An arginine on a helix of small ubiquitin-related modifier (SUMO) from Ditrysia marked one side of the site addressed by this nanobody. Beside it lay a hydrophobic groove, bordered by the exposed edge of a β-strand.

Target sequence: MSDEKKGESEHINLKVLGQDNAIVQFKIKKHTPLRKLMNAYCDRAGLSMQVVRFRFDGQPINENDTPTSLEMEEGDTIEVYQQQTGGAPLV

Starting nanobody: EVQLVESGGGLVQPGRSLTLSCAASGFTIENIPMGWYRQAPGKQRELVAAISPDIIEQADSVKGRFTISRDNAKNSIYLQMNSLRPEDTALYYCAAEDKRIGETYWGQGTQVTVSS

Predicted starting complex, target first:
Amino acid sequence: MSDEKKGESEHINLKVLGQDNAIVQFKIKKHTPLRKLMNAYCDRAGLSMQVVRFRFDGQPINENDTPTSLEMEEGDTIEVYQQQTGGAPLV
Amino acid sequence: EVQLVESGGGLVQPGRSLTLSCAASGFTIENIPMGWYRQAPGKQRELVAAISPDIIEQADSVKGRFTISRDNAKNSIYLQMNSLRPEDTALYYCAAEDKRIGETYWGQGTQVTVSS
Repeated sequence: MSDEKKGESEHINLKVLGQDNAIVQFKIKKHTPLRKLMNAYCDRAGLSMQVVRFRFDGQPINENDTPTSLEMEEGDTIEVYQQQTGGAPLV
Repeated sequence: EVQLVESGGGLVQPGRSLTLSCAASGFTIENIPMGWYRQAPGKQRELVAAISPDIIEQADSVKGRFTISRDNAKNSIYLQMNSLRPEDTALYYCAAEDKRIGETYWGQGTQVTVSS
């Protein structure tokens, strides 16, 4: 186990897969809240955090989750889905 | 006065490597989101790679070939470009985002041309 940990000292590489099959590559510290990754993705994609959801292994990712808390491994994929909110106009 | 000065561009053959440098002056880069963008003729400027204290973002097309890094002591960021391809030909810009005022500072660009 030690050699894999040496390659994963403080950082992990993750993919973010959008609904259009576009992939963005992220390298992030294993203890950084995934909120930062989600914000960066949304900023680049021109999306609001309120209209998208992020999932790992089919489970929602919470803003304070970290790669370590979700037991992510090198090269894991986060999936992005648009939330269907088109039935309620914003006031 | 804020300045970003890129260097290291040039003409290279496919499969070769280049290292781009961006020296910042007028501010310290340590906590500033910075990045490399490129623009080929007739195309929109696109992000190549970005770096901040907590996160590195990069285009999928350069994954495994390009590496962004930061040297706070030299107040500089770098882009190591390996396995260069003709489609990497572009004007490469360094950028810094001042999140406090919502401004982006750009360098003049350095040309990278990959051609046999």

All structures and outcomes described here were computed, and none was tested at the bench. Residues are numbered sequentially along each chain, not by an antibody scheme.

The starting design engaged the target mainly through CDR2. Binder I56 and Q58 paired their backbones with target K27 and Q25, while binder I55 lay against target F26, I28 and L37. Salt bridges joined binder D54 and E57 to target K36 and R44, respectively. From the framework, L47 met target R44, D60 touched target I23, and both D60 and K63 hydrogen-bonded to target Q25.

The first substitution, D54->K, reversed the charge of the CDR2 aspartate paired with target K36. The predicted effect on affinity was strongly detrimental. No reliable binding mode emerged, probably because an attraction had become a repulsion between lysines.

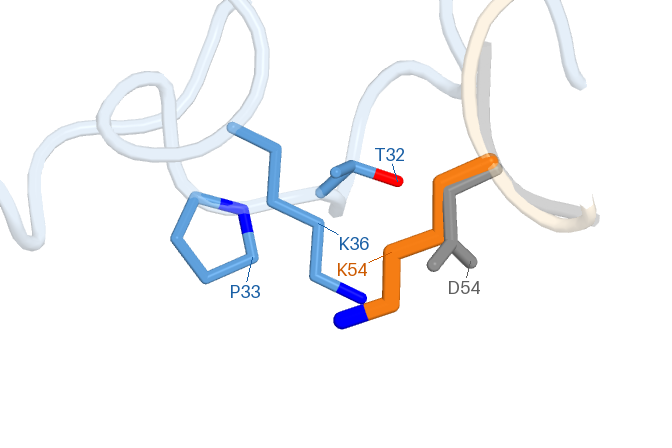
D54->K laid onto the earlier pose near target T32, P33 and K36, with the old side chain gray, the new one orange and target residues blue. Each close-up shows one of several predicted models, with close polar atoms joined by dashes; the text goes by what most predictions agree on, which may be fewer bonds.

E57->D shortened the CDR2 glutamate that lay across target V24 and F26 and paired with R44. The substitution was predicted to weaken binding greatly. The nanobody could not be placed with confidence. Since the charge was retained, reach and packing seemed to matter here.

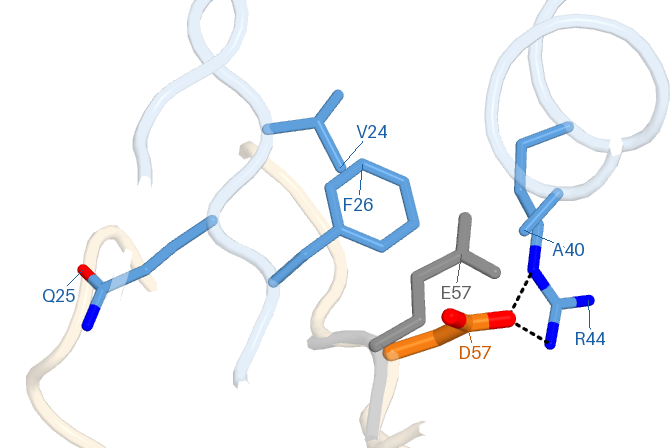
E57->D beside target V24, F26 and R44.

E57->K put a long, positive side chain in place of the same partner of target R44. This variant showed far poorer predicted binding. Its orientation was uncertain, and lysine presumably could not offer its methylenes to the groove without bringing a like charge toward the arginine.

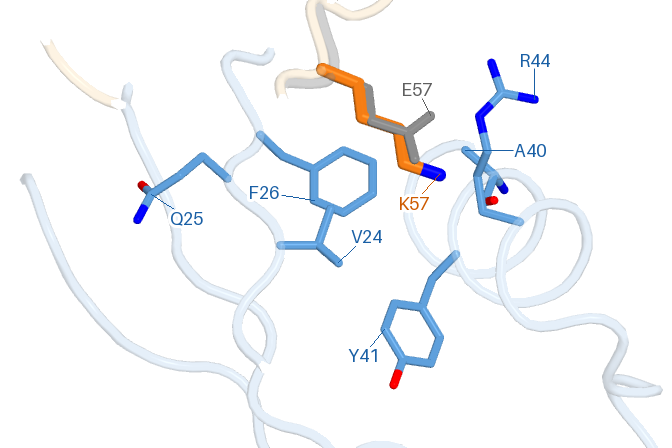
E57->K laid onto the earlier pose, with target V24, F26 and R44.

D54->S exchanged the carboxylate facing target K36 for a small, neutral hydroxyl. This form of the binder was expected to grip the target much less tightly. It found no dependable pose, suggesting that losing the salt bridge was costly even without added repulsion.

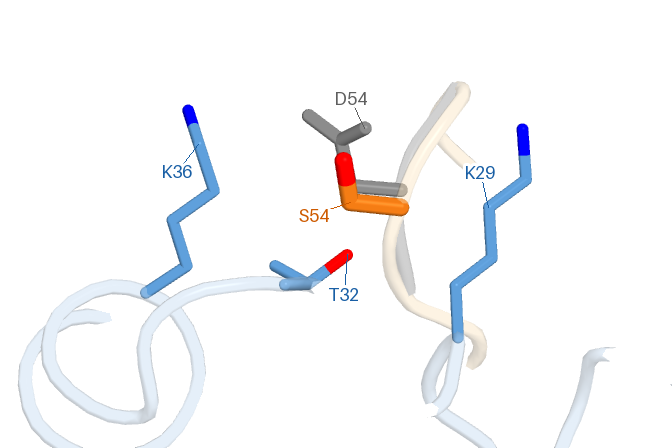
D54->S near target K29, T32 and K36.

P33->V replaced a CDR1 proline that had no persistent contact with the target. The computed effect on affinity was strongly beneficial, and the variant became the running best. Valine only grazed target R44, but framework Y37 of the binder gained a hydrogen bond to that arginine. The benefit may therefore have been indirect, with removal of the proline ring letting nearby residues settle around R44.

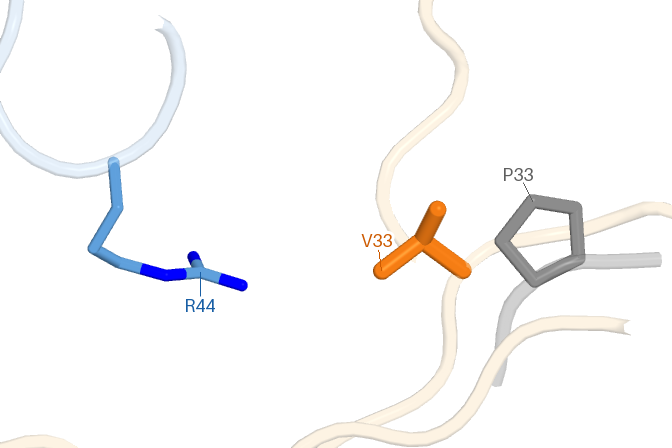
P33->V and target R44.

On this background, I55->L moved the branch point of a CDR2 side chain that now touched target F26, K36 and L37. The substitution improved predicted binding and was carried forward with P33->V. Leucine kept those neighbours and also reached target I28 and A40. As the two isomers share size and chemistry, a better match of shape to the groove was the likely cause.

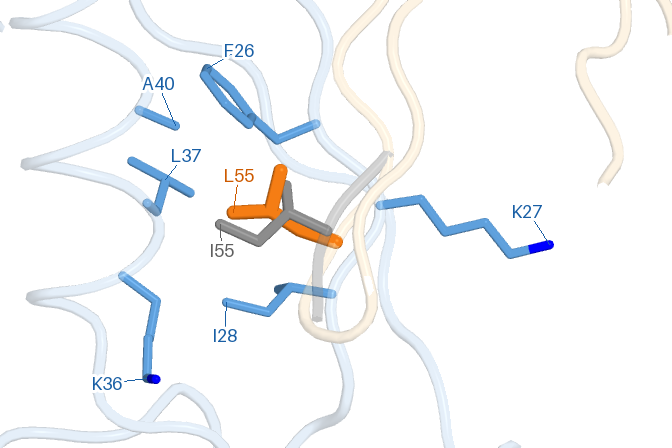
I55->L among target F26, I28, K36, L37 and A40.

E57->S removed the charge and most of the chain that engaged target V24, F26 and R44. The variant showed far poorer modelled binding than the running best. Serine retained only F26, and binder L55 lost its contact with target K36. The glutamate apparently served as both a packing surface and an ionic anchor.

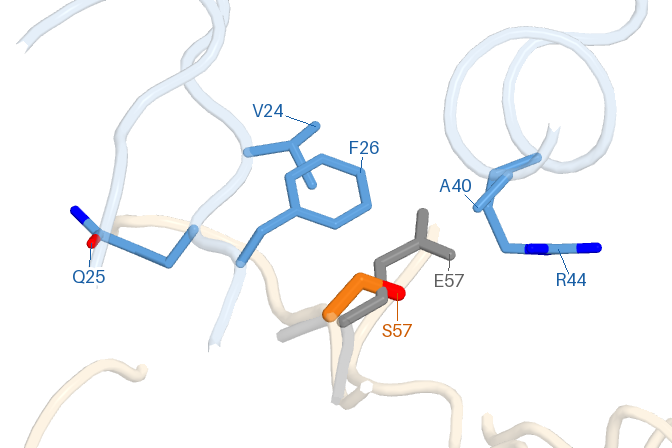
E57->S beside target V24, F26 and R44.

L55->P placed a ring where leucine lay among target F26, I28, K36, L37 and A40. The proline form was predicted to hold the target far less tightly. No well-defined complex was obtained. Proline probably underfilled the groove, and may have distorted the backbone just ahead of the strand pairing.

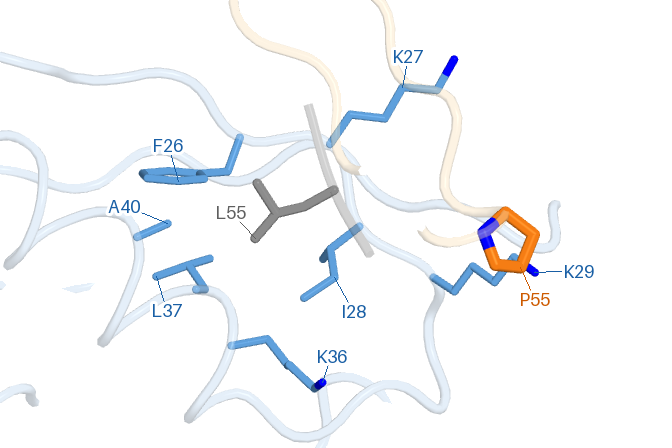
L55->P laid onto the earlier pose, with target F26, I28, K36, L37 and A40.

I56->T made a smaller, more polar residue of the CDR2 isoleucine that both hydrogen-bonded to the backbone of target K27 and rested against it. The expected effect on affinity was severely detrimental. The backbone bond survived, but the packing went, as did the bond from binder Y37 to target R44 and the contact of binder E57 with target V24. Nonpolar contact with the lysine may have steadied the wider interface.

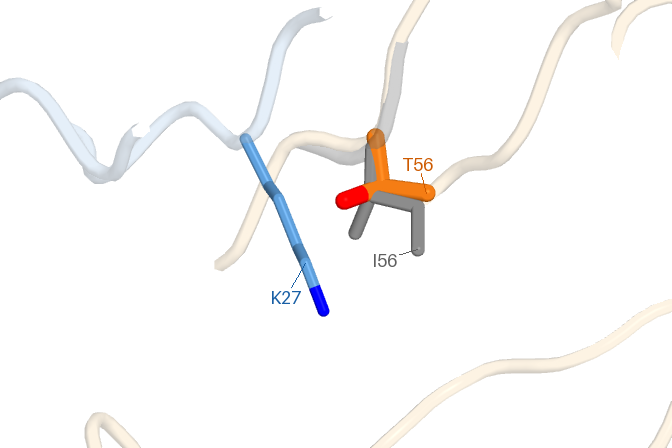
I56->T and target K27.

Q58->N removed a methylene from the CDR2 residue whose backbone paired with target Q25. The substitution sharply weakened computed binding. The pairing persisted, while binder K63 came close to the like charge of target K15. That repulsion may have contributed, but the contacts at position 58 itself did not explain the loss.

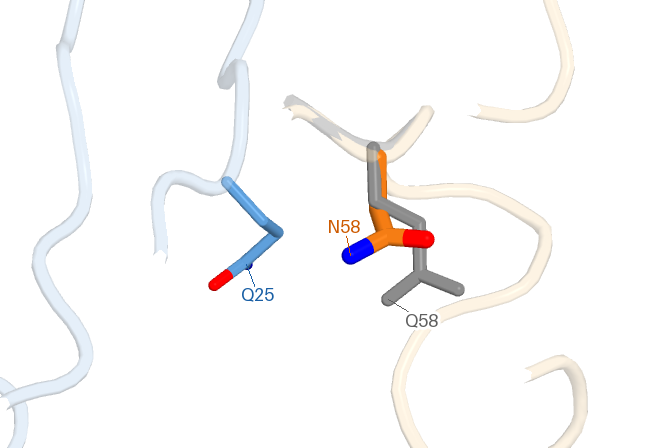
Q58->N and target Q25.

A50->E introduced an acid at a CDR2 alanine that lightly brushed target R44. The variant showed much poorer predicted binding. No trustworthy pose remained, despite the complementary charge. Glutamate perhaps lacked room beside an arginine already surrounded by binder Y37, L47 and E57.

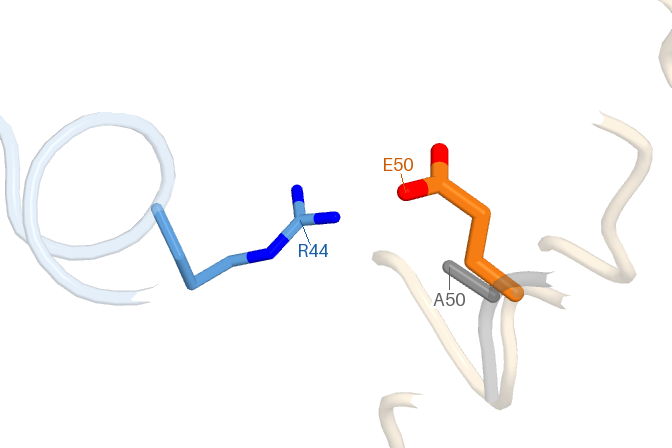
A50->E and target R44.

E57->F offered an aromatic ring in place of the glutamate spanning target V24, F26 and R44. This form was modelled to grip far less tightly. Its placement was unresolved, which suggested that hydrophobic bulk could not stand in for a slender chain ending in a negative charge.

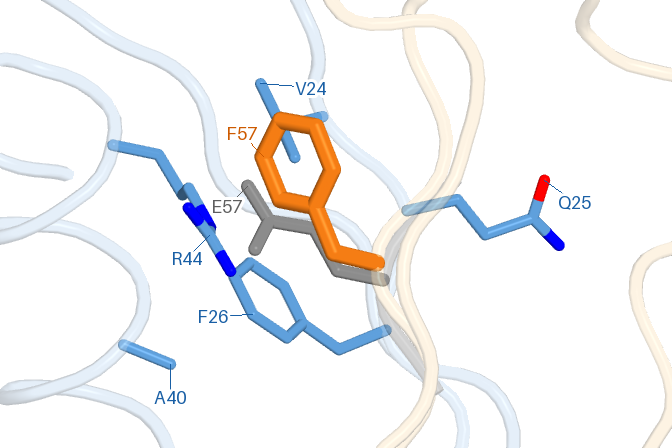
E57->F beside target V24, F26 and R44.

I56->W enlarged the side chain resting on target K27. The predicted effect on affinity was strongly detrimental. Tryptophan kept both the backbone bond and the packing, but binder L55 lost touch with target A40. The indole may have shifted the loop in the groove, although so small a change in contacts hardly accounted for the penalty.

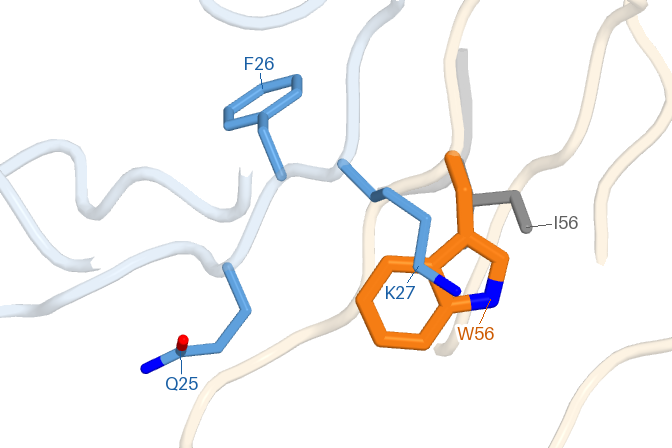
I56->W near target Q25, F26 and K27.

L55->W put the same large ring where leucine bridged target F26 and I28 on the strand and K36, L37 and A40 on the helix. The substitution was predicted to weaken binding. Tryptophan still met F26, K36 and A40 but missed I28 and L37, as though it were too broad to seat fully.

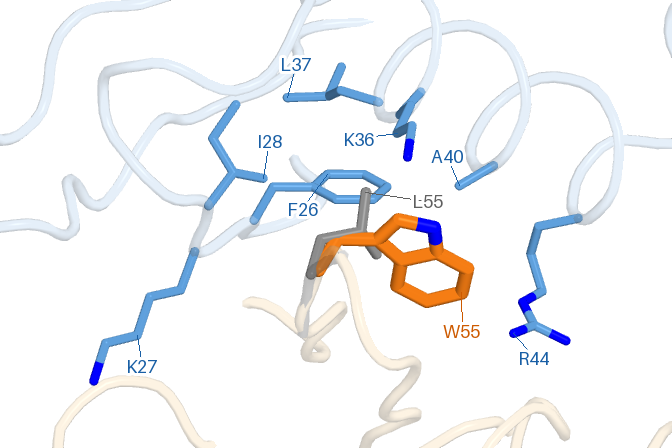
L55->W among target F26, I28, K36, L37 and A40.

I56->S stripped the branched hydrocarbon from the residue lying against target K27. The variant showed far poorer computed binding. As with threonine, the backbone bond remained without the packing, and here binder L47 also parted from target R44. Strand pairing alone again appeared insufficient.

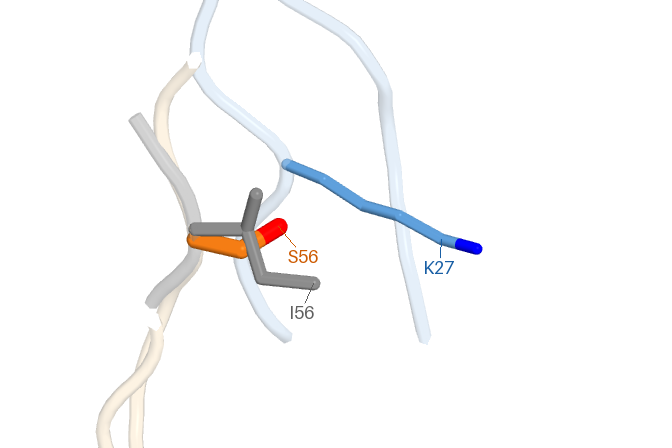
I56->S and target K27.

E57->D, now in the presence of V33 and L55, again shortened the binder's link to target V24, F26 and R44. The aspartate form was expected to hold the target much less tightly than the running best. Once more no convincing complex emerged, implying that gains elsewhere had not relaxed the need for glutamate's length.

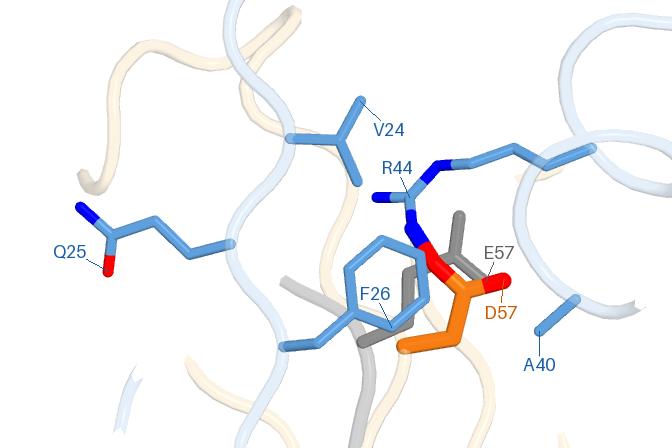
E57->D with target V24, F26, A40 and R44.

The best design overall was P33->V/I55->L, which had a confidently modelled interface and far better predicted binding than the starting nanobody.

Final sequence: EVQLVESGGGLVQPGRSLTLSCAASGFTIENIVMGWYRQAPGKQRELVAAISPDLIEQADSVKGRFTISRDNAKNSIYLQMNSLRPEDTALYYCAAEDKRIGETYWGQGTQVTVSS

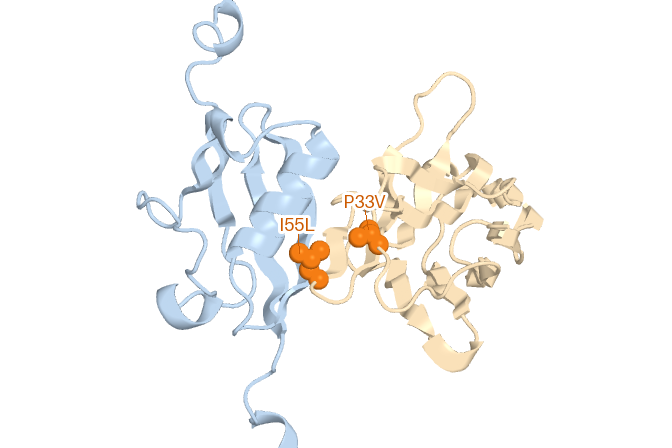
The final complex, with the target pale blue, the binder pale orange and the side chains of P33->V/I55->L as orange spheres.

The predictions favored a binder that paired its CDR2 backbone with target Q25 and K27, filled the adjoining groove and met both basic residues of the helix with acids. On the binder, this meant aspartate at 54 for target K36, leucine at 55 for the groove around target F26, isoleucine at 56 against target K27, glutamate at 57 reaching across target V24 and F26 to R44, and glutamine at 58. Around target R44, they favored binder valine at 33 and alanine at 50, with framework Y37 and L47 completing the enclosure.

They disfavored removing or reversing either negative charge, shortening binder residue 57 or 58, adding glutamate at 50, placing proline at 55 or a small polar residue at 56, and putting aromatic bulk anywhere from 55 to 57. Side-chain length and shape appeared to count as much as chemical class.